Shaping a nanobody against EspC

An arginine juts from the middle of a helical face rich in acidic side chains, with an alanine and a valine lying along the same helix. This is our site on EspC, an excreted type VII (ESX) virulence factor from Streptoalloteichus, and the binder is a nanobody that reaches it with its CDR1 and CDR3 loops.

Target sequence: MSGFEMSPEHLGRAIGDIDSAVARLEEAQRTLDGAKGDPSAFGVSDEGAALGGKWNTVVEARQREVAEEIAALRDLQVGLDDALREYEAAERENRAAADAVSGGAR

Starting nanobody: EVQLVESGGGLVQPGGSLRLSCAASGRTRYIQSMAWFRQAPGQEREFVAGISWSDGSTLYADSVRGRFTNSRDNSKNTLYLQMNSLRAEDTAVYYCAASYSGVYDLLYNEVYYIYWGQGTLVTVSS

Structure prediction before any mutation:
Amino acid sequence: MSGFEMSPEHLGRAIGDIDSAVARLEEAQRTLDGAKGDPSAFGVSDEGAALGGKWNTVVEARQREVAEEIAALRDLQVGLDDALREYEAAERENRAAADAVSGGAR
Amino acid sequence: EVQLVESGGGLVQPGGSLRLSCAASGRTRYIQSMAWFRQAPGQEREFVAGISWSDGSTLYADSVRGRFTNSRDNSKNTLYLQMNSLRAEDTAVYYCAASYSGVYDLLYNEVYYIYWGQGTLVTVSS
């Protein structure tokens, strides 16, 4: 039973999965932004205005958390992209060396 | 771990112009948006202009629309703010901010941005 390997295909897939996760988190950001409202919509009483203010504070805290999660995912993605670029550079070097040997042996 | 460094602030007369720069360094590869905010003494920090990296779309605060132009240099990871027709009300510390998300409709909201510069002072006075 083969286990997980860090191949170019696996790295590319992981990078794509992070893109998808970020897109879903961006949808959540838009939903959270739309959930904020005018505090006066909770009524004209002091209690209604205070509730509206507390609601928006909670929503903004959630928005900050989502922004931090996106940043963490993008940080991970940078590392995966660096690994993929390093692999591709090594492959180009190996292919060039093989071509030089084949061309010279002809 | 992105670092942002603003420059170009200074003293200018009303009606004058300044160009601010924000150079991004560090893990910048996936920056998807950048913006300018400003804070005048005794006031809350406010949005000035934001740009989405993916398509260059720019959002402006109403108070600066038509006078300020946001632009970028992708080769240097640098954001510029060209400020024309400056007024006393534009006096503030200007901050550069960056995000790994590029949602256009959220460019105005400071909670969206994770990385911030130290600020550069712009004074508009005769």

Every structure and every verdict on binding here comes from computation, with nothing measured. Residues are numbered sequentially along each chain, without an antibody numbering scheme. Mutations are always in the binder, and each mutant is built on and compared with the template, the best design so far.

1. Q: Binder Y30 in CDR1 rests against target R74, Q77 and V78, while V103 in CDR3 touches target E26 and R30. With Y30F+V103N, would predicted binding suffer? A: No, it holds steady, and the template stays. F30 keeps the tyrosine's partners and adds target D81, while N103 retains only target R30. The tyrosine hydroxyl seems dispensable here.

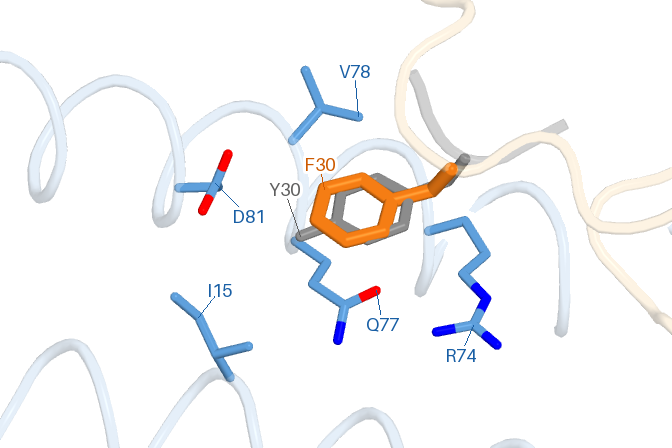
Y30F near target R74, Q77, V78 and D81, with the old side chain gray, the new one orange and the target blue, as in all close-ups. Throughout, dashed lines are the polar contacts of just the one model drawn; only those that persist from model to model count as bonds in the text.

2. Q: Binder R29 in CDR1 forms salt bridges with target D81 and D82, close to target R85, and I114 in CDR3 lies on target A67, E68 and A71. Does R29E+I114Y hurt or help predicted binding? A: It hurts, and no reliable pose emerges. Glutamate could repel the aspartates, or tyrosine could crowd the helix; the pair cannot tell us which.

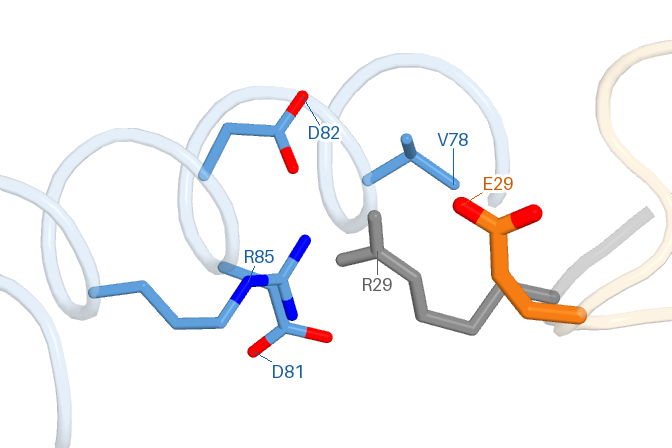
R29E beside target V78, D81, D82 and R85.

3. Q: Binder S101 in CDR3 hydrogen-bonds to target E26 and touches I70, while binder I114 covers the target's alanine patch. Which is predicted to bind more tightly, S101A+I114A or the template? A: The template. The mutant cannot be placed with confidence. Losing a hydroxyl, losing hydrophobic bulk, or both may be responsible.

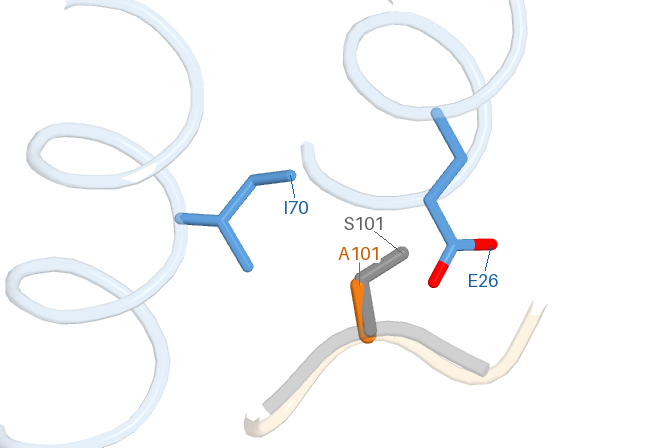
S101A with target E26 and I70.

4. Q: S101N changes only the serine that bonds to target E26. Would that be a step backward in the model? A: No, more like standing still, so the template is unchanged. N101 touches target E26 and I70 without the hydrogen bond, suggesting that this bond is not essential.

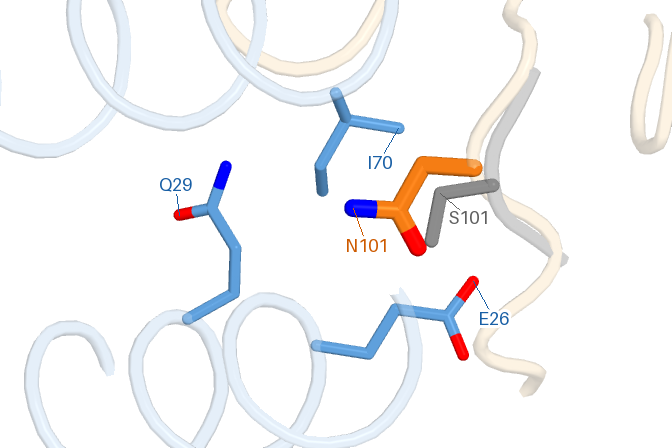
S101N among target E26, Q29 and I70.

5. Q: Binder Y100 in CDR3 leans on target A71 and R74, next to S101 on target E26 and I70. Is the predicted effect of Y100M+S101R on affinity positive, negative or null? A: Strongly negative, with no trustworthy pose. Two long, flexible side chains may fit poorly this near the helices, though neither can be blamed alone.

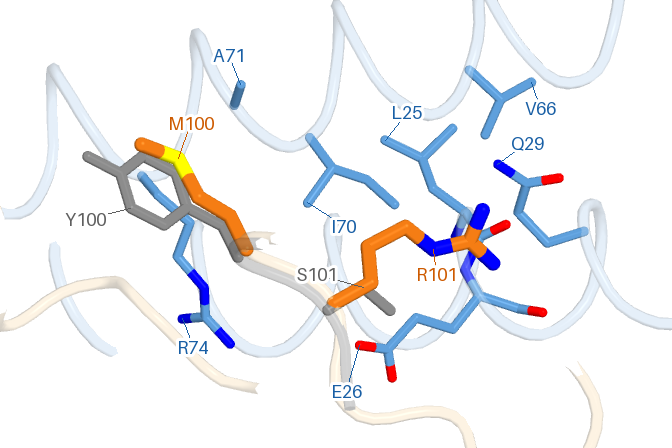
Y100M+S101R laid onto the earlier design's pose, near target E26, I70, A71 and R74.

6. Q: R29S+I114A shortens the binder arginine paired with target D81 and D82 and the isoleucine over target A67, E68 and A71. Is this a worse binder in the model? A: Yes, and its placement is uncertain. Every mutant altering I114 has fallen behind so far, but always with a second mutation present.

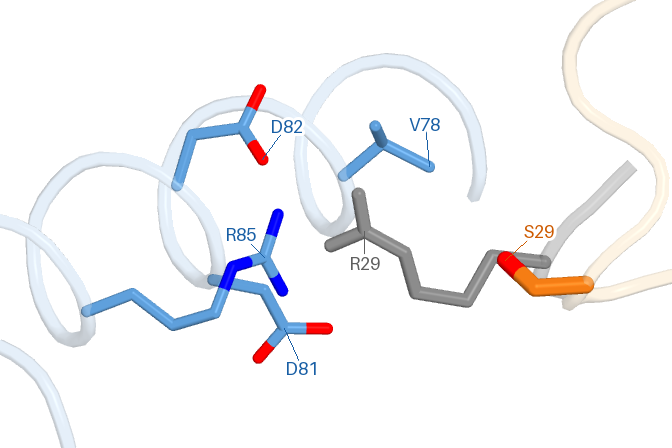
R29S near target V78, D81, D82 and R85.

7. Q: Binder Y100 contacts target A71 and R74, and N109 in CDR3 hydrogen-bonds to target D33. If Y100T+N109H were made, would predicted binding suffer? A: No, it improves, and this becomes the template. T100 touches target R74, and H109 keeps the bond to D33. Binder Y30 gains a hydrogen bond to target D81, and S101 switches from target E26 to Q29. A smaller residue at 100 may let the loops resettle, but the mutations share the credit.

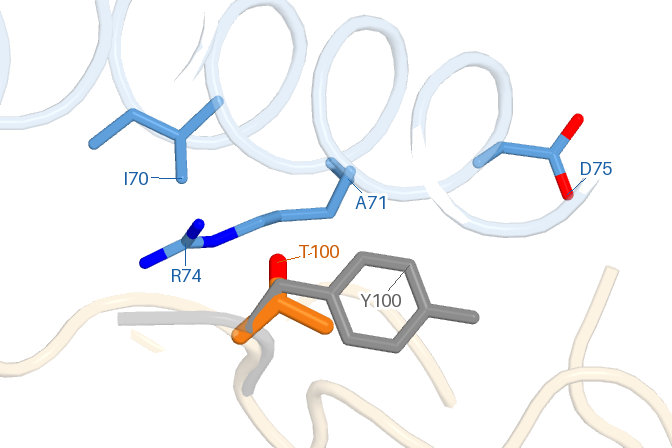
Y100T with target I70, A71, R74 and D75.

8. Q: Binder R29 touches target V78 and still pairs with D81 and D82. Does R29T hurt or help in the prediction? A: Neither, and the template stays. T29 merely grazes target V78, and the salt bridges are gone. Their benefit may be offset by water exposure and repulsion from target R85. This shifts suspicion for mutant 6 toward I114A.

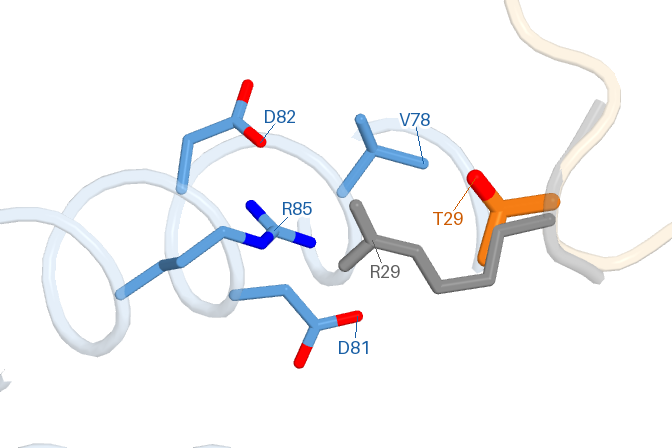
R29T facing target V78, D81, D82 and R85.

9. Q: Binder L106 in CDR3 sits against target D33. Which has the tighter modelled binding, L106F or the template? A: They look equivalent, so leucine remains. F106 reaches target R30 as well as D33, while binder Y30 loses its packing against target D81. There appears to be room for a ring, but little reward.

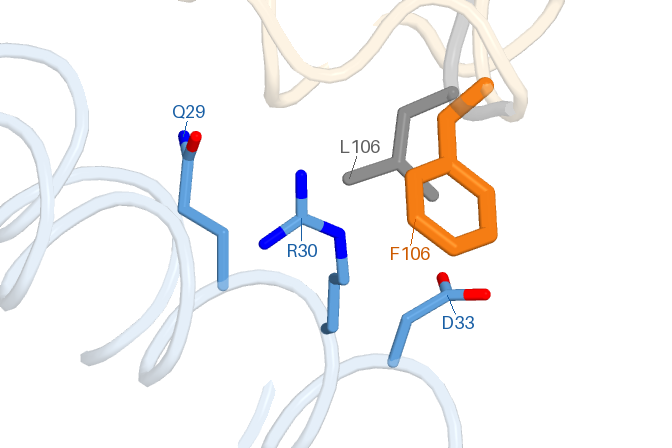
L106F beside target Q29, R30 and D33.

10. Q: Binder Y30 spans target R74, Q77, V78 and D81, hydrogen-bonding to the last. Would Y30V be a predicted step backward? A: No, a step forward, and we have a new template. V30 nestles against target R74, D75 and V78. Binder T100 now touches target A71, hydrogen-bonds to its backbone, and uses its own backbone to bond to R74. Removing the ring plausibly lets CDR3 seat more closely.

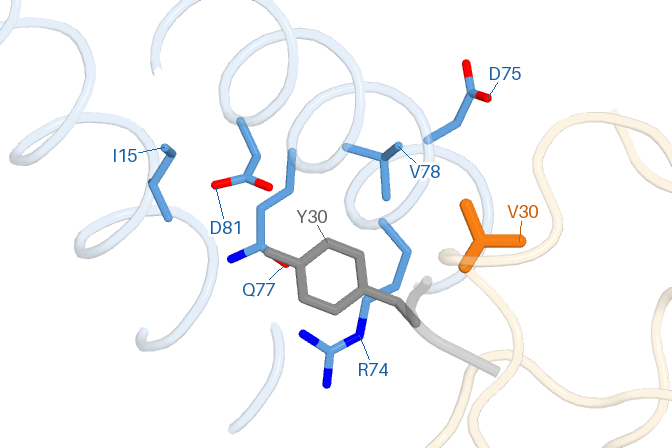
Y30V among target R74, D75, Q77, V78 and D81.

11. Q: T100Y restores the starting tyrosine where the binder's threonine bonds to target A71 and R74. Is the expected effect on affinity positive, negative or null? A: Sharply negative. Y100 touches both residues but bonds to neither, and binder V30 loses target R74. The ring probably props apart surfaces that threonine lets close.

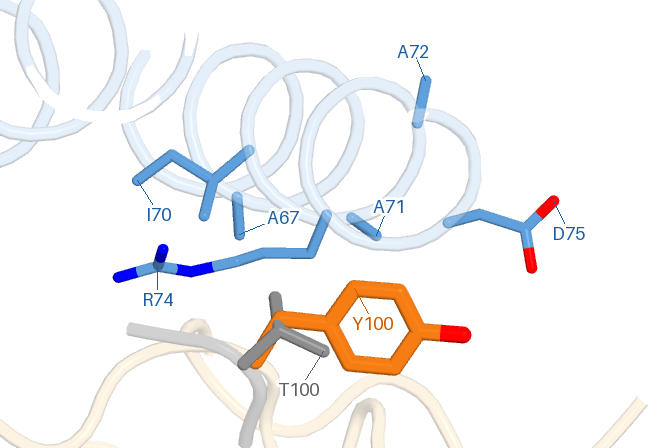
T100Y near target I70, A71, R74 and D75.

12. Q: Binder V30 contacts target R74, D75 and V78, and L106 now lies along target Q29, R30 and D33. Is V30L+L106R predicted to bind worse than the template? A: Yes, it is. L30 keeps the valine's partners, and R106 gains a hydrogen bond to target Q29 and a salt bridge to D33. Yet binder T100 loses its bonds to target A71 and R74, which may outweigh those gains. Either mutation could cause the shift.

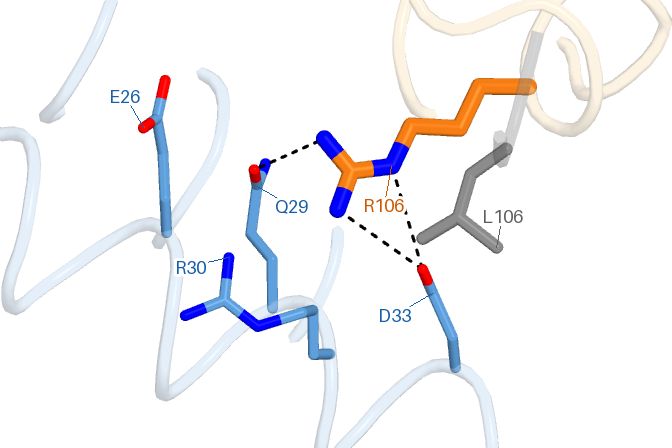
L106R with target E26, Q29, R30 and D33.

13. Q: T100I keeps a branched side chain where the binder's threonine bonds to target A71 and R74. Would modelled binding suffer? A: Yes, badly, and no dependable pose is found. Isoleucine is larger and has no hydroxyl to offer a backbone carbonyl, so branching alone seems insufficient.

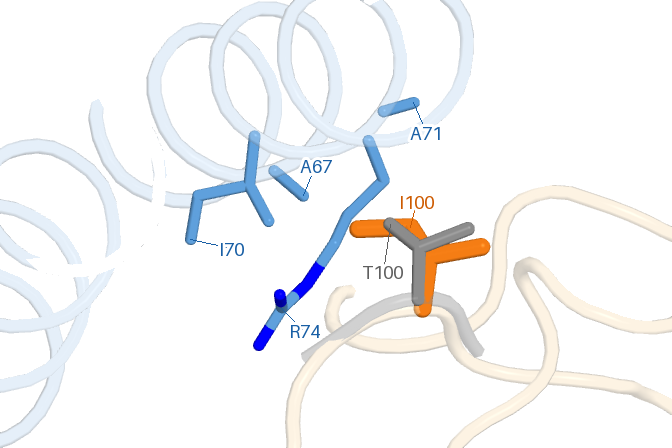
T100I beside target A67, I70, A71 and R74.

14. Q: Binder T100 holds target A71 and R74, and S101 hydrogen-bonds to target Q29. Does T100Y+S101A hurt or help predicted binding? A: It hurts greatly, leaving the pose unresolved. T100Y alone is already very costly, so we learn only that alanine next door does not rescue it.

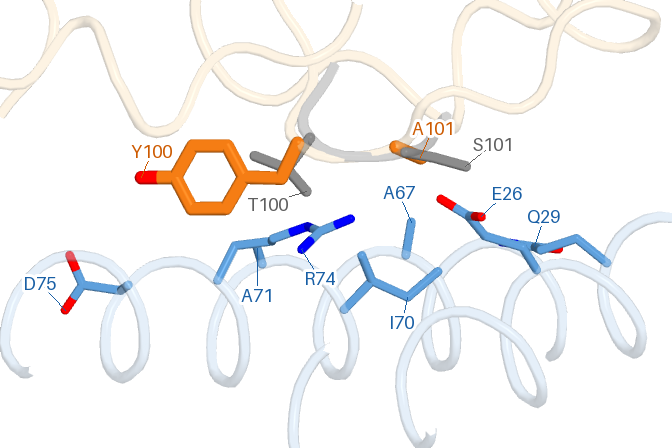
T100Y+S101A near target E26, Q29, I70, A71 and R74.

15. Q: Binder H109 bonds to and touches target D33, while Y112 in CDR3 hydrogen-bonds to target Q63 and the backbone of Q29. Which should bind more tightly in the model, H109N+Y112V or the template? A: The mutant, which becomes the template. N109 keeps the bond to target D33, and V112 simply touches target Q29. Binder Y108 gains packing on target D33 and V111 on target E60, although binder D105 loses a salt bridge to target R30. A snugger fit may compensate for the lost polar contacts, but neither mutation is tested alone.

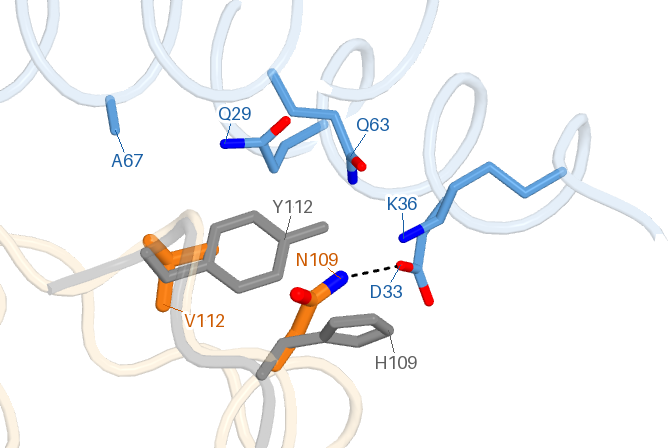
H109N+Y112V with target Q29, D33, K36 and Q63.

16. Q: Binder Y108 in CDR3 lies against target D33 and hydrogen-bonds to it. Would Y108L be a step backward for predicted binding? A: Yes, a large one, with no convincing pose. Leucine offers the carboxylate no side-chain hydrogen bond, and losing the ring may also unsettle the loop.

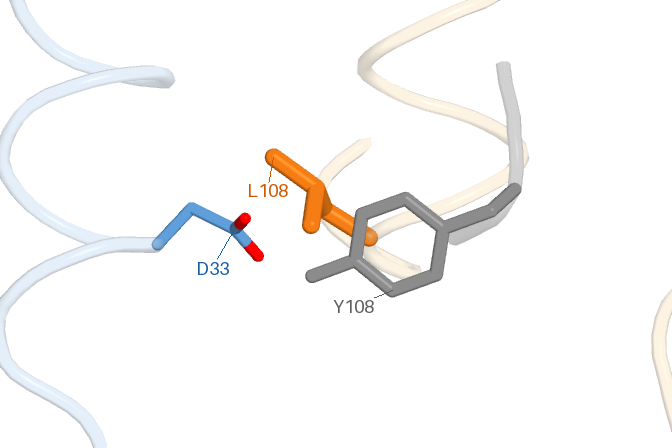
Y108L laid onto the earlier design's pose, beside target D33.

17. Q: Binder R27 in CDR1 forms a salt bridge with target D75 and touches V78, while S101 again bonds to target E26 and touches I70. Is the computed effect of R27K+S101H on affinity positive, negative or null? A: Negative, so the template stays. K27 keeps the arginine's contacts and adds a bond to the backbone of target D75. H101 loses the bond to target E26, but so does the harmless S101N, so the contacts do not explain the drop.

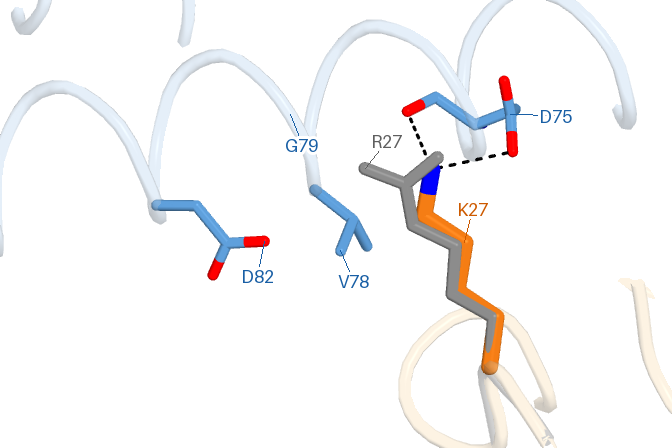
R27K near target D75, V78, G79 and D82.

The best design is mutant 15, which carries Y30V+Y100T+Y112V, with position 109 back to asparagine. It has a confidently modelled interface and is predicted to bind far better than the start.

Final nanobody: EVQLVESGGGLVQPGGSLRLSCAASGRTRVIQSMAWFRQAPGQEREFVAGISWSDGSTLYADSVRGRFTNSRDNSKNTLYLQMNSLRAEDTAVYYCAASTSGVYDLLYNEVVYIYWGQGTLVTVSS

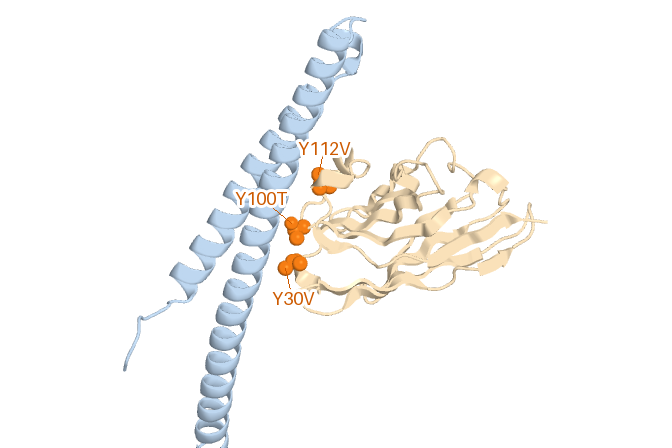
The final complex, with the target pale blue, the binder pale orange and side chains that differ from the start as orange spheres.

So what does this target want? The predictions favor compact side chains around target A71, R74 and V78: threonine at binder 100, able to bond to the helix backbone, and valine at binder 30. At target D33, they favor the binder's Y108, with a hydrogen-bonding neighbor at 109. Valine at binder 112 and isoleucine at 114, over the target's alanines, are worth keeping, though the evidence comes only from paired mutations. The same caveat applies to binder R27 opposite target D75.

There is more freedom at binder 29, which accepts threonine, at 101, which accepts asparagine, and at 106, which accepts phenylalanine. The predictions argue against tyrosine or isoleucine at binder 100, leucine at 108, and adding salt bridges at the expense of the close fit against target A71 and R74.